# Editing a helical minibinder against an AraC/XylS-type protein

The surface this binder covered was mostly helical, with greasy leucine and phenylalanine side chains bordered by charged residues. It belongs to an HTH AraC/XylS-type domain-containing protein from Hyphomicrobiales. The binder had 72 residues, arranged in two helices.

Target sequence: MELAPIRRLISDAGTALAFDPALGRRLSADFEALFLHPPAQRLIGLLTILAKLAEERTRQPLSSVIPQQHVGDRSRIDRVLVHIHKHYHAPLRMEELAEIAFLSISGLHRLFQRHTQMSVSEYVIALRIGESCSRLSGTNQPIQHIAAEVGYASLANFNRQFRRLRGMSPPREYRMSFRR

Starting binder: SEEEIREVREAIENLESLTELAVYALRGYLKEKYSDPSFRRMQYYSKKYEIRELAEELRERLEEILRELEEQ

Folding the sequences together gives this model.
């Protein structure tokens, strides 16, 4: 592994650049590239983002305290979310998710609602539609192929859920918005 | 060398804070990309987990490099 990006990580610690609302805008192209890459290349995309964030911290040293993300009670929800993200393209069983969390099904629903503010079902639907958005904007795959890859057996159901979550825009219209 | 060991240790120490800064920056990116608040929240949670999984993979590789350097 090349050390140059790692050396940029070394140079910075502890700025509050997270309070800069423009930061995400300046990194938009890098986030787009990260999420469009095949899994093998996503690590390089992350390293690019981290290196740019390290540079931002160096240029703006007057920022206040770095935001703290509490790791808190994340182990149960993290295990569930890791499983969902690996398996969302196939049917997910509530019993299986509850087992992974070491909870009853009702305990799982409460845990998931508390941390995500949505049901497991809503989360899976939105994950599938979000992944379809990446493929719609980043590839020329046929729409029905994308729908199947993200877990929809029915193109009609995919189109309905896509429109519901994307503000009534059909998948083809969404794709064309990135092609100009 | 001792300098390389120190550099890798500092990278590991900085990785967590820079990763969380990337997670916060993600909010601004998604706000520009998606107008629907429910969809943005869902994308935030899914993309946050992807970033954290990738950061854990990077940490593992840095720790491997560190072990190799310490064995020299």
């Amino acid at each position: 592994m090349e050390l140059a990006p790692i050396r940029r990580l070394i140079s910075d610690a502890g700025t509050a650049l997270a309070f800069d609302p423009a930061l995400g805008r300046r990194l938009s192209a890098d986030f787009e590239a990260l999420f469009l890459h095949p899994p093998a290349q996503r690590l390089i995309g992350l390293l690019t983002i981290l290196a740019k964030l390290a540079e931002e911290r160096t240029r703006q040293p007057l920022s206040s305290v770095i935001p703290q993300q509490h790791v808190g009670d994340r182990s149960r929800i993290d295990r569930v979310l890791v499983h969902i993200h690996k398996h969302y393209h196939a049917p997910l069983r509530m019993e299986e998710l509850a087992e992974i969390a070491f909870l009853s099904i009702s305990g799982l629903h409460r845990l998931f609602q508390r941390h995500t503010q949505m049901s497991v079902s809503e989360y899976v639907i939105a994950l599938r539609i979000g992944e379809s958005c990446s493929r719609l904007s980043g590839t020329n795959q046929p729409i029905q192929h994308i729908a199947a890859e993200v877990g929809y057996a029915s193109l009609a159901n995919f189109n309905r859920q896509f429109r519901r979550l994307r503000g009534m825009s059909p998948p083809r219209e969404y794709r064309m918005s990135f092609r100009r | 060398s001792e300098e390389e060991i120190r550099e890798v240790r500092e990278a590991i120490e900085n990785l967590e804070s820079l990763t969380e800064l990337a997670v916060y920056a993600l909010r601004g990116y998604l706000k520009e990309k998606y107008s629907d608040p429910s969809f943005r929240r869902m994308q935030y949670y899914s993309k946050k987990y992807e970033i954290r999984e990738l950061a854990e993979e990077l940490r593992e590789r840095l720790e491997e490099i560190l072990r190799e350097l310490e064995e020299q």

Every structure here was computed, and every gain, loss or tie is an estimate rather than a measurement. Each step edited the baseline, the best binder up to that point.

## Step 1: S46F + Y49L

In the binder's second helix, Ser46 grazed target His85, Tyr123 and Leu127, while Tyr49 rested on target Leu81 and His85. Predicted binding was much weaker. The variant had no reliable placement on the target. Phenylalanine may have crowded a tight space, or leucine may have been a poor substitute for the tyrosine ring.

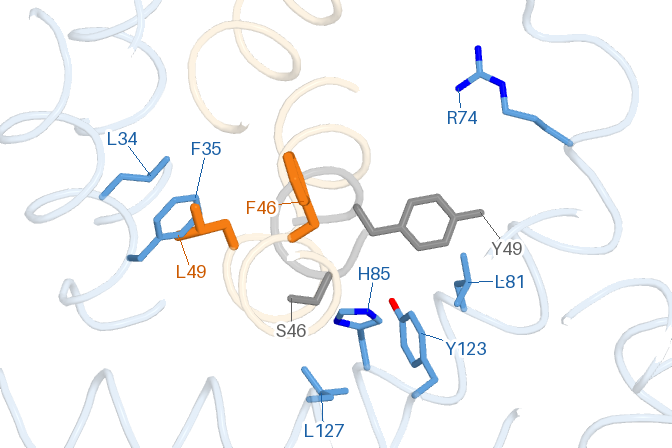
S46F + Y49L, overlaid on the earlier pose near target Leu81, His85 and Tyr123, with old side chains gray, new ones orange and target residues blue. Each close-up shows one of several predicted models, with close polar atoms joined by dashes; the text goes by what most predictions agree on, which may be fewer bonds.

## Step 2: L26F + A55E

Leu26, in the first helix, sat against target Phe31 and Phe35; Ala55, in the second, brushed target Leu46. The pair weakened predicted binding. Both new residues kept those partners, but binder Leu21, Tyr29 and Phe39 lost some packing. A bulkier ring could have shifted the helices, or a charge may have suited the greasy surroundings poorly.

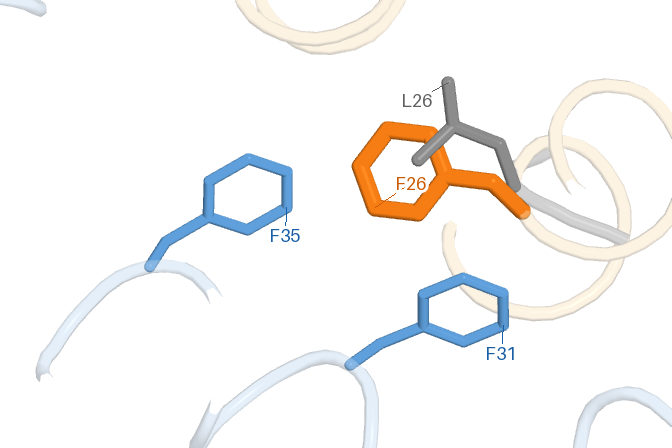
L26F beside target Phe31 and Phe35.

## Step 3: E7H + Y29E

Glu7 formed a salt bridge with target Arg7 and touched target Ile10. Tyr29 lay across target Gly24, Ser28, Phe31, Glu32 and Phe35, hydrogen-bonding to Glu32. Predicted binding came out weaker, and the pose was uncertain. Plausible costs included the removed salt bridge and the exchange of a broad ring for an acid beside target Glu32.

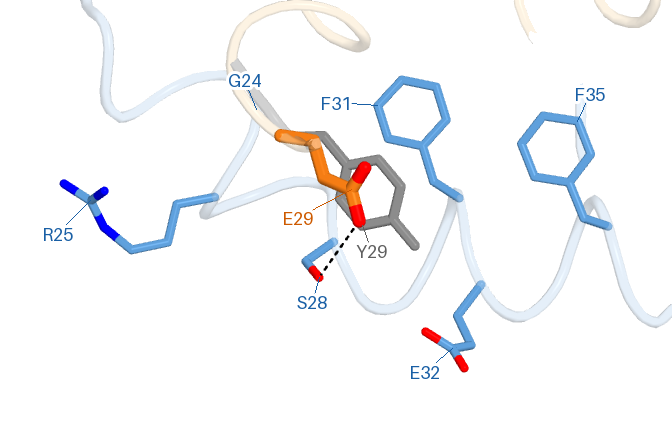
Y29E near target Phe31, Glu32 and Phe35.

## Step 4: R52Y

Arg52, in the second helix, only skimmed target Gln69. Predicted binding was about the same, so the baseline stayed. Tyr52 found no lasting partner, suggesting that this position offered a ring little to pack against.

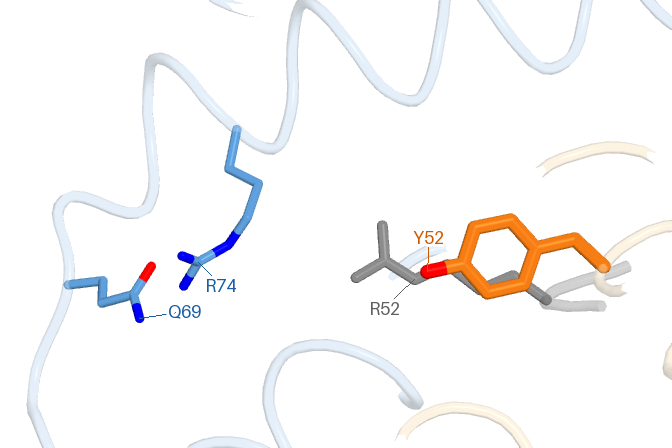
R52Y with target Gln69 and Arg74.

## Step 5: R41K + I65E

Near opposite ends of the second helix, Arg41 leaned on target Gln117 and Ile65 made no consistent contact. Predicted binding was much stronger, and this variant became the baseline.

Glu65 formed a salt bridge with target Arg7, while Lys41 had no regular partner in this model. Elsewhere, binder Leu54 gained target Leu43, and binder Lys47 lost its salt bridge to target Glu131. Replacing an idle hydrophobic residue with a complementary charge may have helped, but neither edit was tested alone.

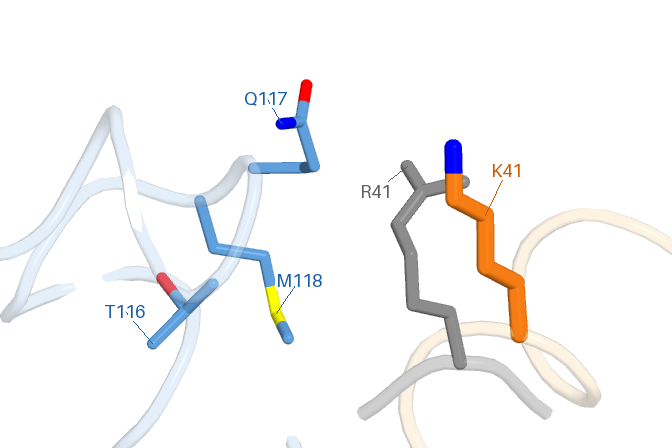
R41K near target Thr116, Gln117 and Met118.

## Step 6: L15V + A55F

Leu15, in the first helix, lightly touched target Ile10 and Leu50, as Ala55 did target Leu46. The result was weaker predicted binding. Val15 lost its contacts, and Phe55 still only grazed target Leu46. Valine is less comfortable in helices than leucine, a possible cost, though these small contact changes did not explain the drop.

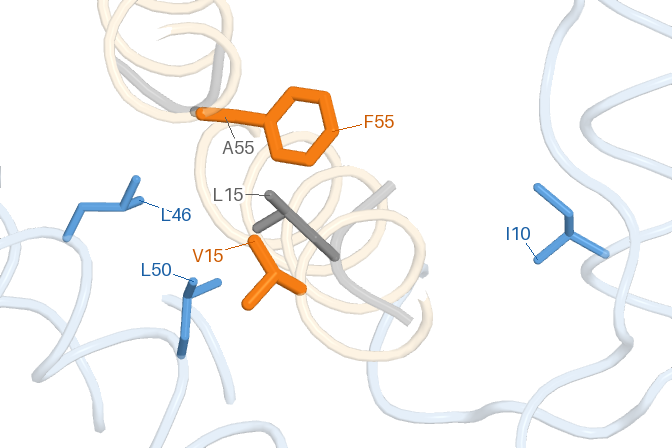
L15V + A55F with target Ile10, Leu46 and Leu50.

## Step 7: Y24F + Y29K

Both tyrosines sat in the first helix: Tyr24 against target Phe19 and Asp20, and Tyr29 on its patch around target Phe31 and Glu32. Predicted binding became far weaker, with no dependable pose. Lysine could in principle pair with target Glu32, so the result hinted that ring packing mattered more than charge, although Y24F may have contributed.

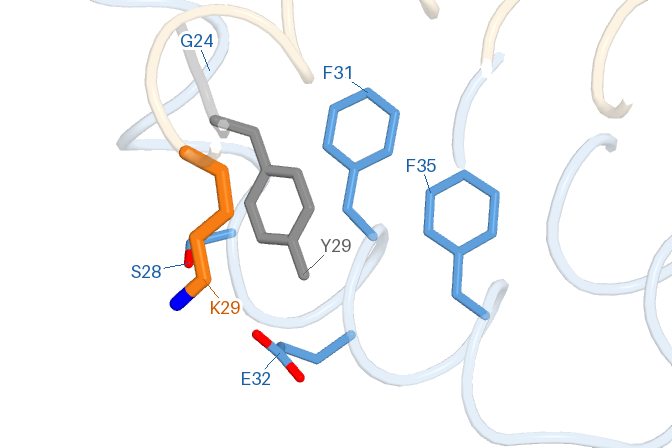
Y29K, overlaid on the earlier pose near target Phe31, Glu32 and Phe35.

## Step 8: S46T

In the current baseline, Ser46 packed against target Tyr123. This single edit strengthened predicted binding and was carried forward alongside R41K + I65E.

Thr46 kept target Tyr123 and added target Ala126 and Leu127, while neighbouring binder Tyr45 gained target Gln117. Threonine is serine with an extra methyl group, which probably filled a small hydrophobic gap. Such a gap might have been too small for the phenylalanine of step 1.

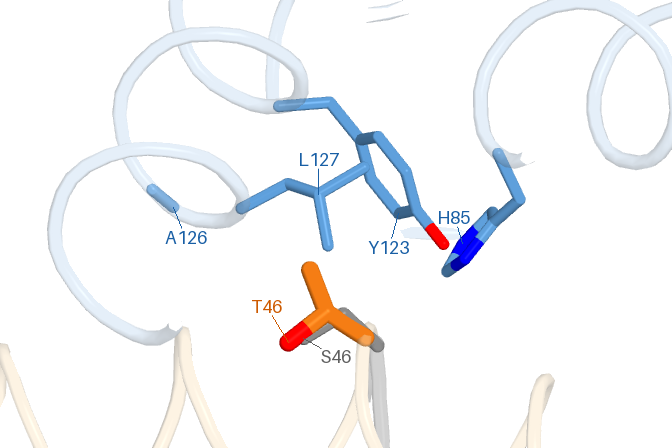
S46T among target His85, Tyr123, Ala126 and Leu127.

## Step 9: Y29N + S38K

Tyr29 still spanned its patch and hydrogen-bonded to target Glu32; Ser38, early in the second helix, had no regular partner. Together, the edits gave weaker predicted binding. Asn29 reached only target Gly24 and Phe31, and Lys38 stayed unpaired. Binder Tyr34 and Phe39 also lost target Cys133. The shrunken footprint at position 29 was the likelier cause.

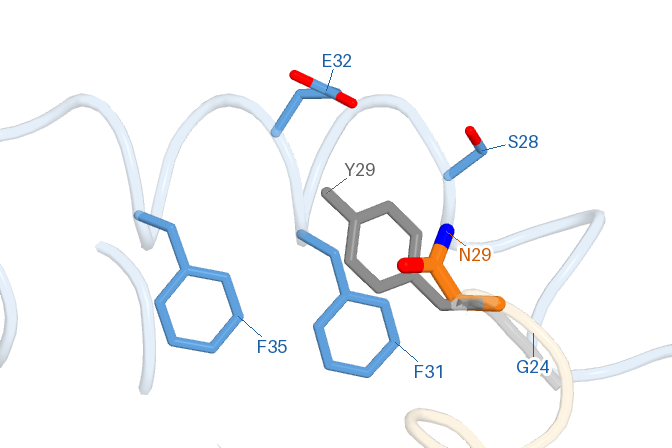
Y29N near target Gly24, Phe31 and Glu32.

## Step 10: Q72A

Gln72, the binder's last residue, had no lasting contact with the target. Predicted binding hardly moved, and the edit was dropped. Ala72 was equally unengaged, as might be expected of a loose tail.

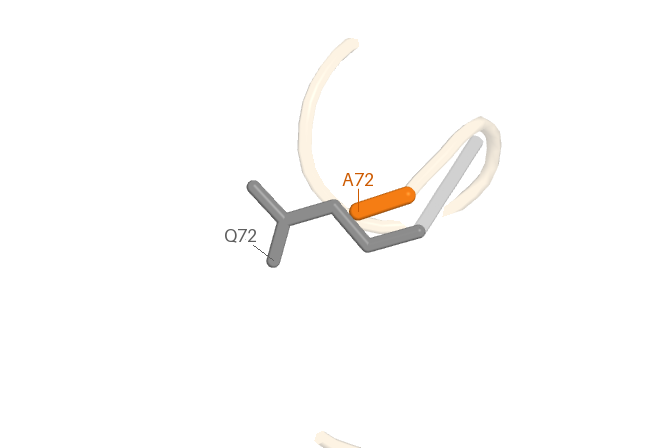
Q72A, with no target residue close enough to draw.

## Step 11: E4R + Y24H

Glu4, near the binder's start, had no fixed partner, while Tyr24 now rested on target Asp20 and Leu62. The baseline was retained, as predicted binding was essentially unchanged. Arg4 stayed free, and His24 settled against target Phe19 instead. Position 24 seemed able to accept a different ring.

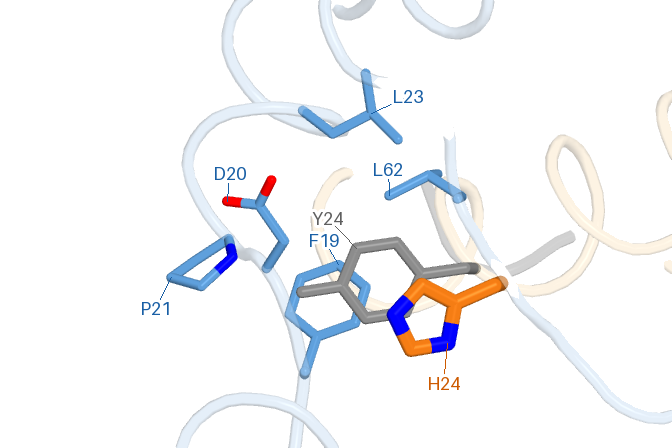
Y24H near target Phe19, Asp20 and Leu62.

## Step 12: S17V + F39E

Ser17, in the first helix, made no stable contact. Phe39, in the second, nestled among target Ile129, Cys133, Leu165 and Arg166. Predicted binding turned sharply weaker.

Val17 picked up target Leu17. Glu39 formed a salt bridge with target Arg166 but gave up the ring's packing, and binder Gln43 lost its hydrogen bond to the backbone of target Ala126. The new contacts probably could not compensate for emptying a hydrophobic pocket.

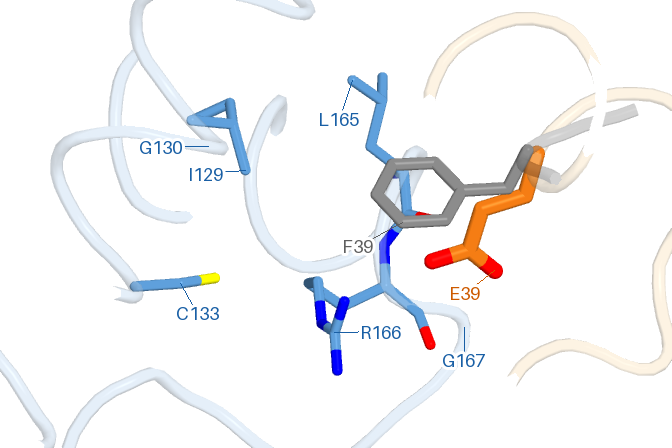
F39E among target Ile129, Cys133, Leu165 and Arg166.

## Step 13: K48R

Lys48, midway along the second helix, did not consistently reach the target. Predicted binding stayed level, and lysine was kept. Arg48 preserved the charge and merely brushed target His115, apparently too little to matter.

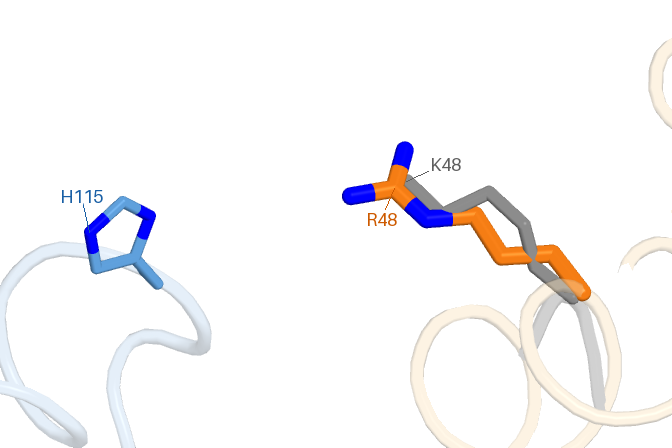
K48R beside target His115.

## Step 14: S38K

Ser38, which had no regular partner, was now edited alone. There was no appreciable change in predicted binding, and the baseline stood. Lys38 again found nothing to hold. Since this edit was neutral by itself, the loss in step 9 most likely came from Y29N.

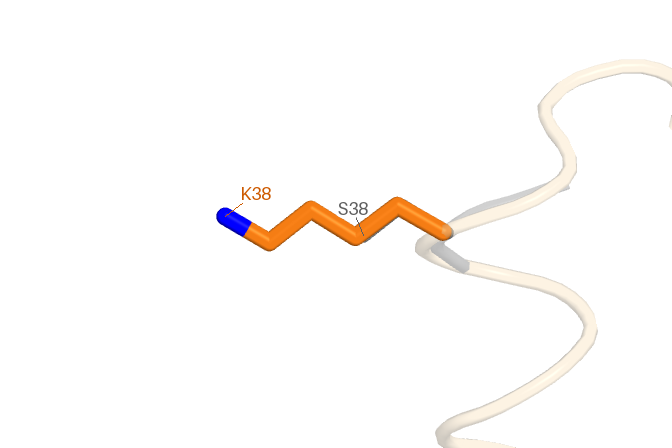
S38K, with no target residue within drawing range.

## Step 15: L18G + Q43I

Leu18, in the first helix, packed against target Leu53 and Ala54, and Gln43 hydrogen-bonded to the backbone of target Ala126. Predicted binding was weaker with this pair. Gly18 only skimmed target Ala13, Gly14, Leu50 and Leu53; Ile43 touched target Ala126 without the hydrogen bond. Either loss could have mattered, as could glycine's tendency to loosen helices.

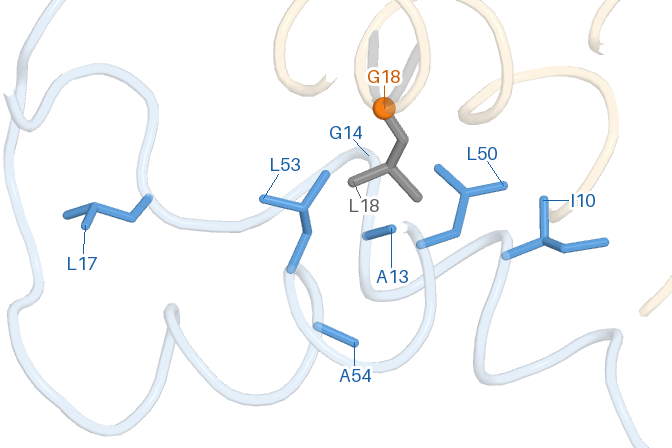
L18G near target Leu50, Leu53 and Ala54.

## Step 16: L18M + K47G

Leu18 again began against target Leu53 and Ala54, while Lys47 lay on target Phe35. This combination also weakened predicted binding. Met18 reached further, adding target Leu50 and Arg57, but Gly47 barely met target Phe35, and binder Ile51 lost that ring too. Poorer packing there, or a more flexible second helix, may have outweighed anything methionine offered.

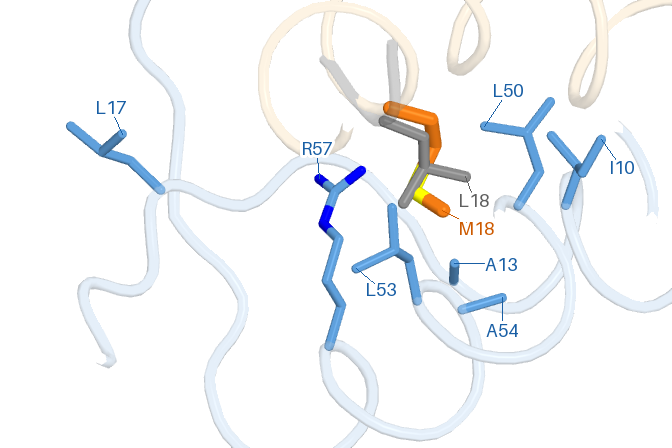
L18M among target Leu50, Leu53, Ala54 and Arg57.

## Step 17: G28Q

Gly28, in the first helix, just touched target Gly24. Predicted binding was much as before, so the edit was not kept. Gln28 hydrogen-bonded to the backbone of target Asp20, Pro21, Leu23 and Gly24, and packed against Pro21 and Gly24. However, binder Tyr29 lost target Phe35 and binder Glu32 lost its packing on target Arg25, perhaps cancelling the gain.

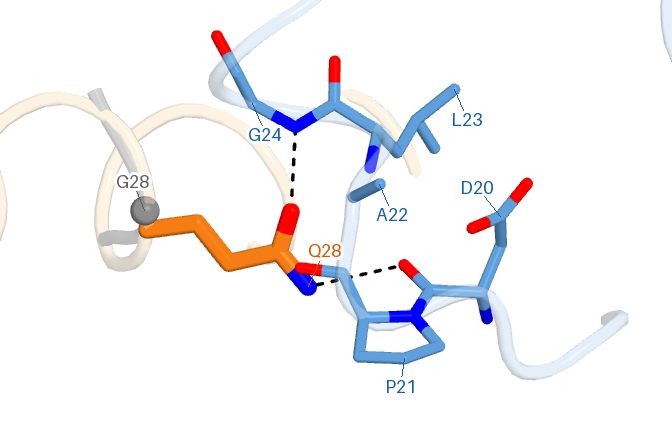
G28Q near target Asp20, Pro21, Leu23 and Gly24.

## The final design and what the target favors

The best design was the baseline from step 8, carrying R41K + S46T + I65E. Its predicted binding was much stronger than the starting binder's, and its interface was modelled with confidence. The Glu65 salt bridge did not persist in this model, leaving the reason for step 5's gain uncertain.

Final binder: SEEEIREVREAIENLESLTELAVYALRGYLKEKYSDPSFRKMQYYTKKYEIRELAEELRERLEEELRELEEQ

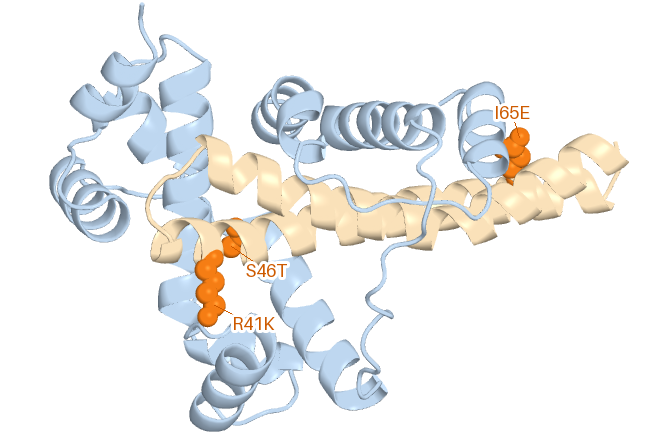
The final complex, with the target pale blue, the binder pale orange and side chains that differ from the start as orange spheres.

The predictions favored aromatic rings at two binder sites: Tyr29 across target Phe31, Glu32 and Phe35, and Phe39 in the pocket by target Ile129, Cys133 and Leu165. The clearest single-edit preference was at position 46, where threonine suited the space by target Tyr123, Ala126 and Leu127 better than serine. Lys41 and Glu65 were favored as a pair.

Paired edits gave softer support for keeping Leu18 on target Leu53, Leu26 and Lys47 on target Phe35, Tyr49 on target Leu81 and His85, and Gln43 bonded to the backbone of target Ala126. Binder positions 4, 24, 28, 38, 48, 52 and 72 tolerated at least one substitution.

The predictions argued against trading the rings at 29 and 39 for charged or small polar residues and, more tentatively, against bulk at 46 or 55 and new glycines in the helices. Overall, they favored preserving hydrophobic packing and filling small gaps with small additions.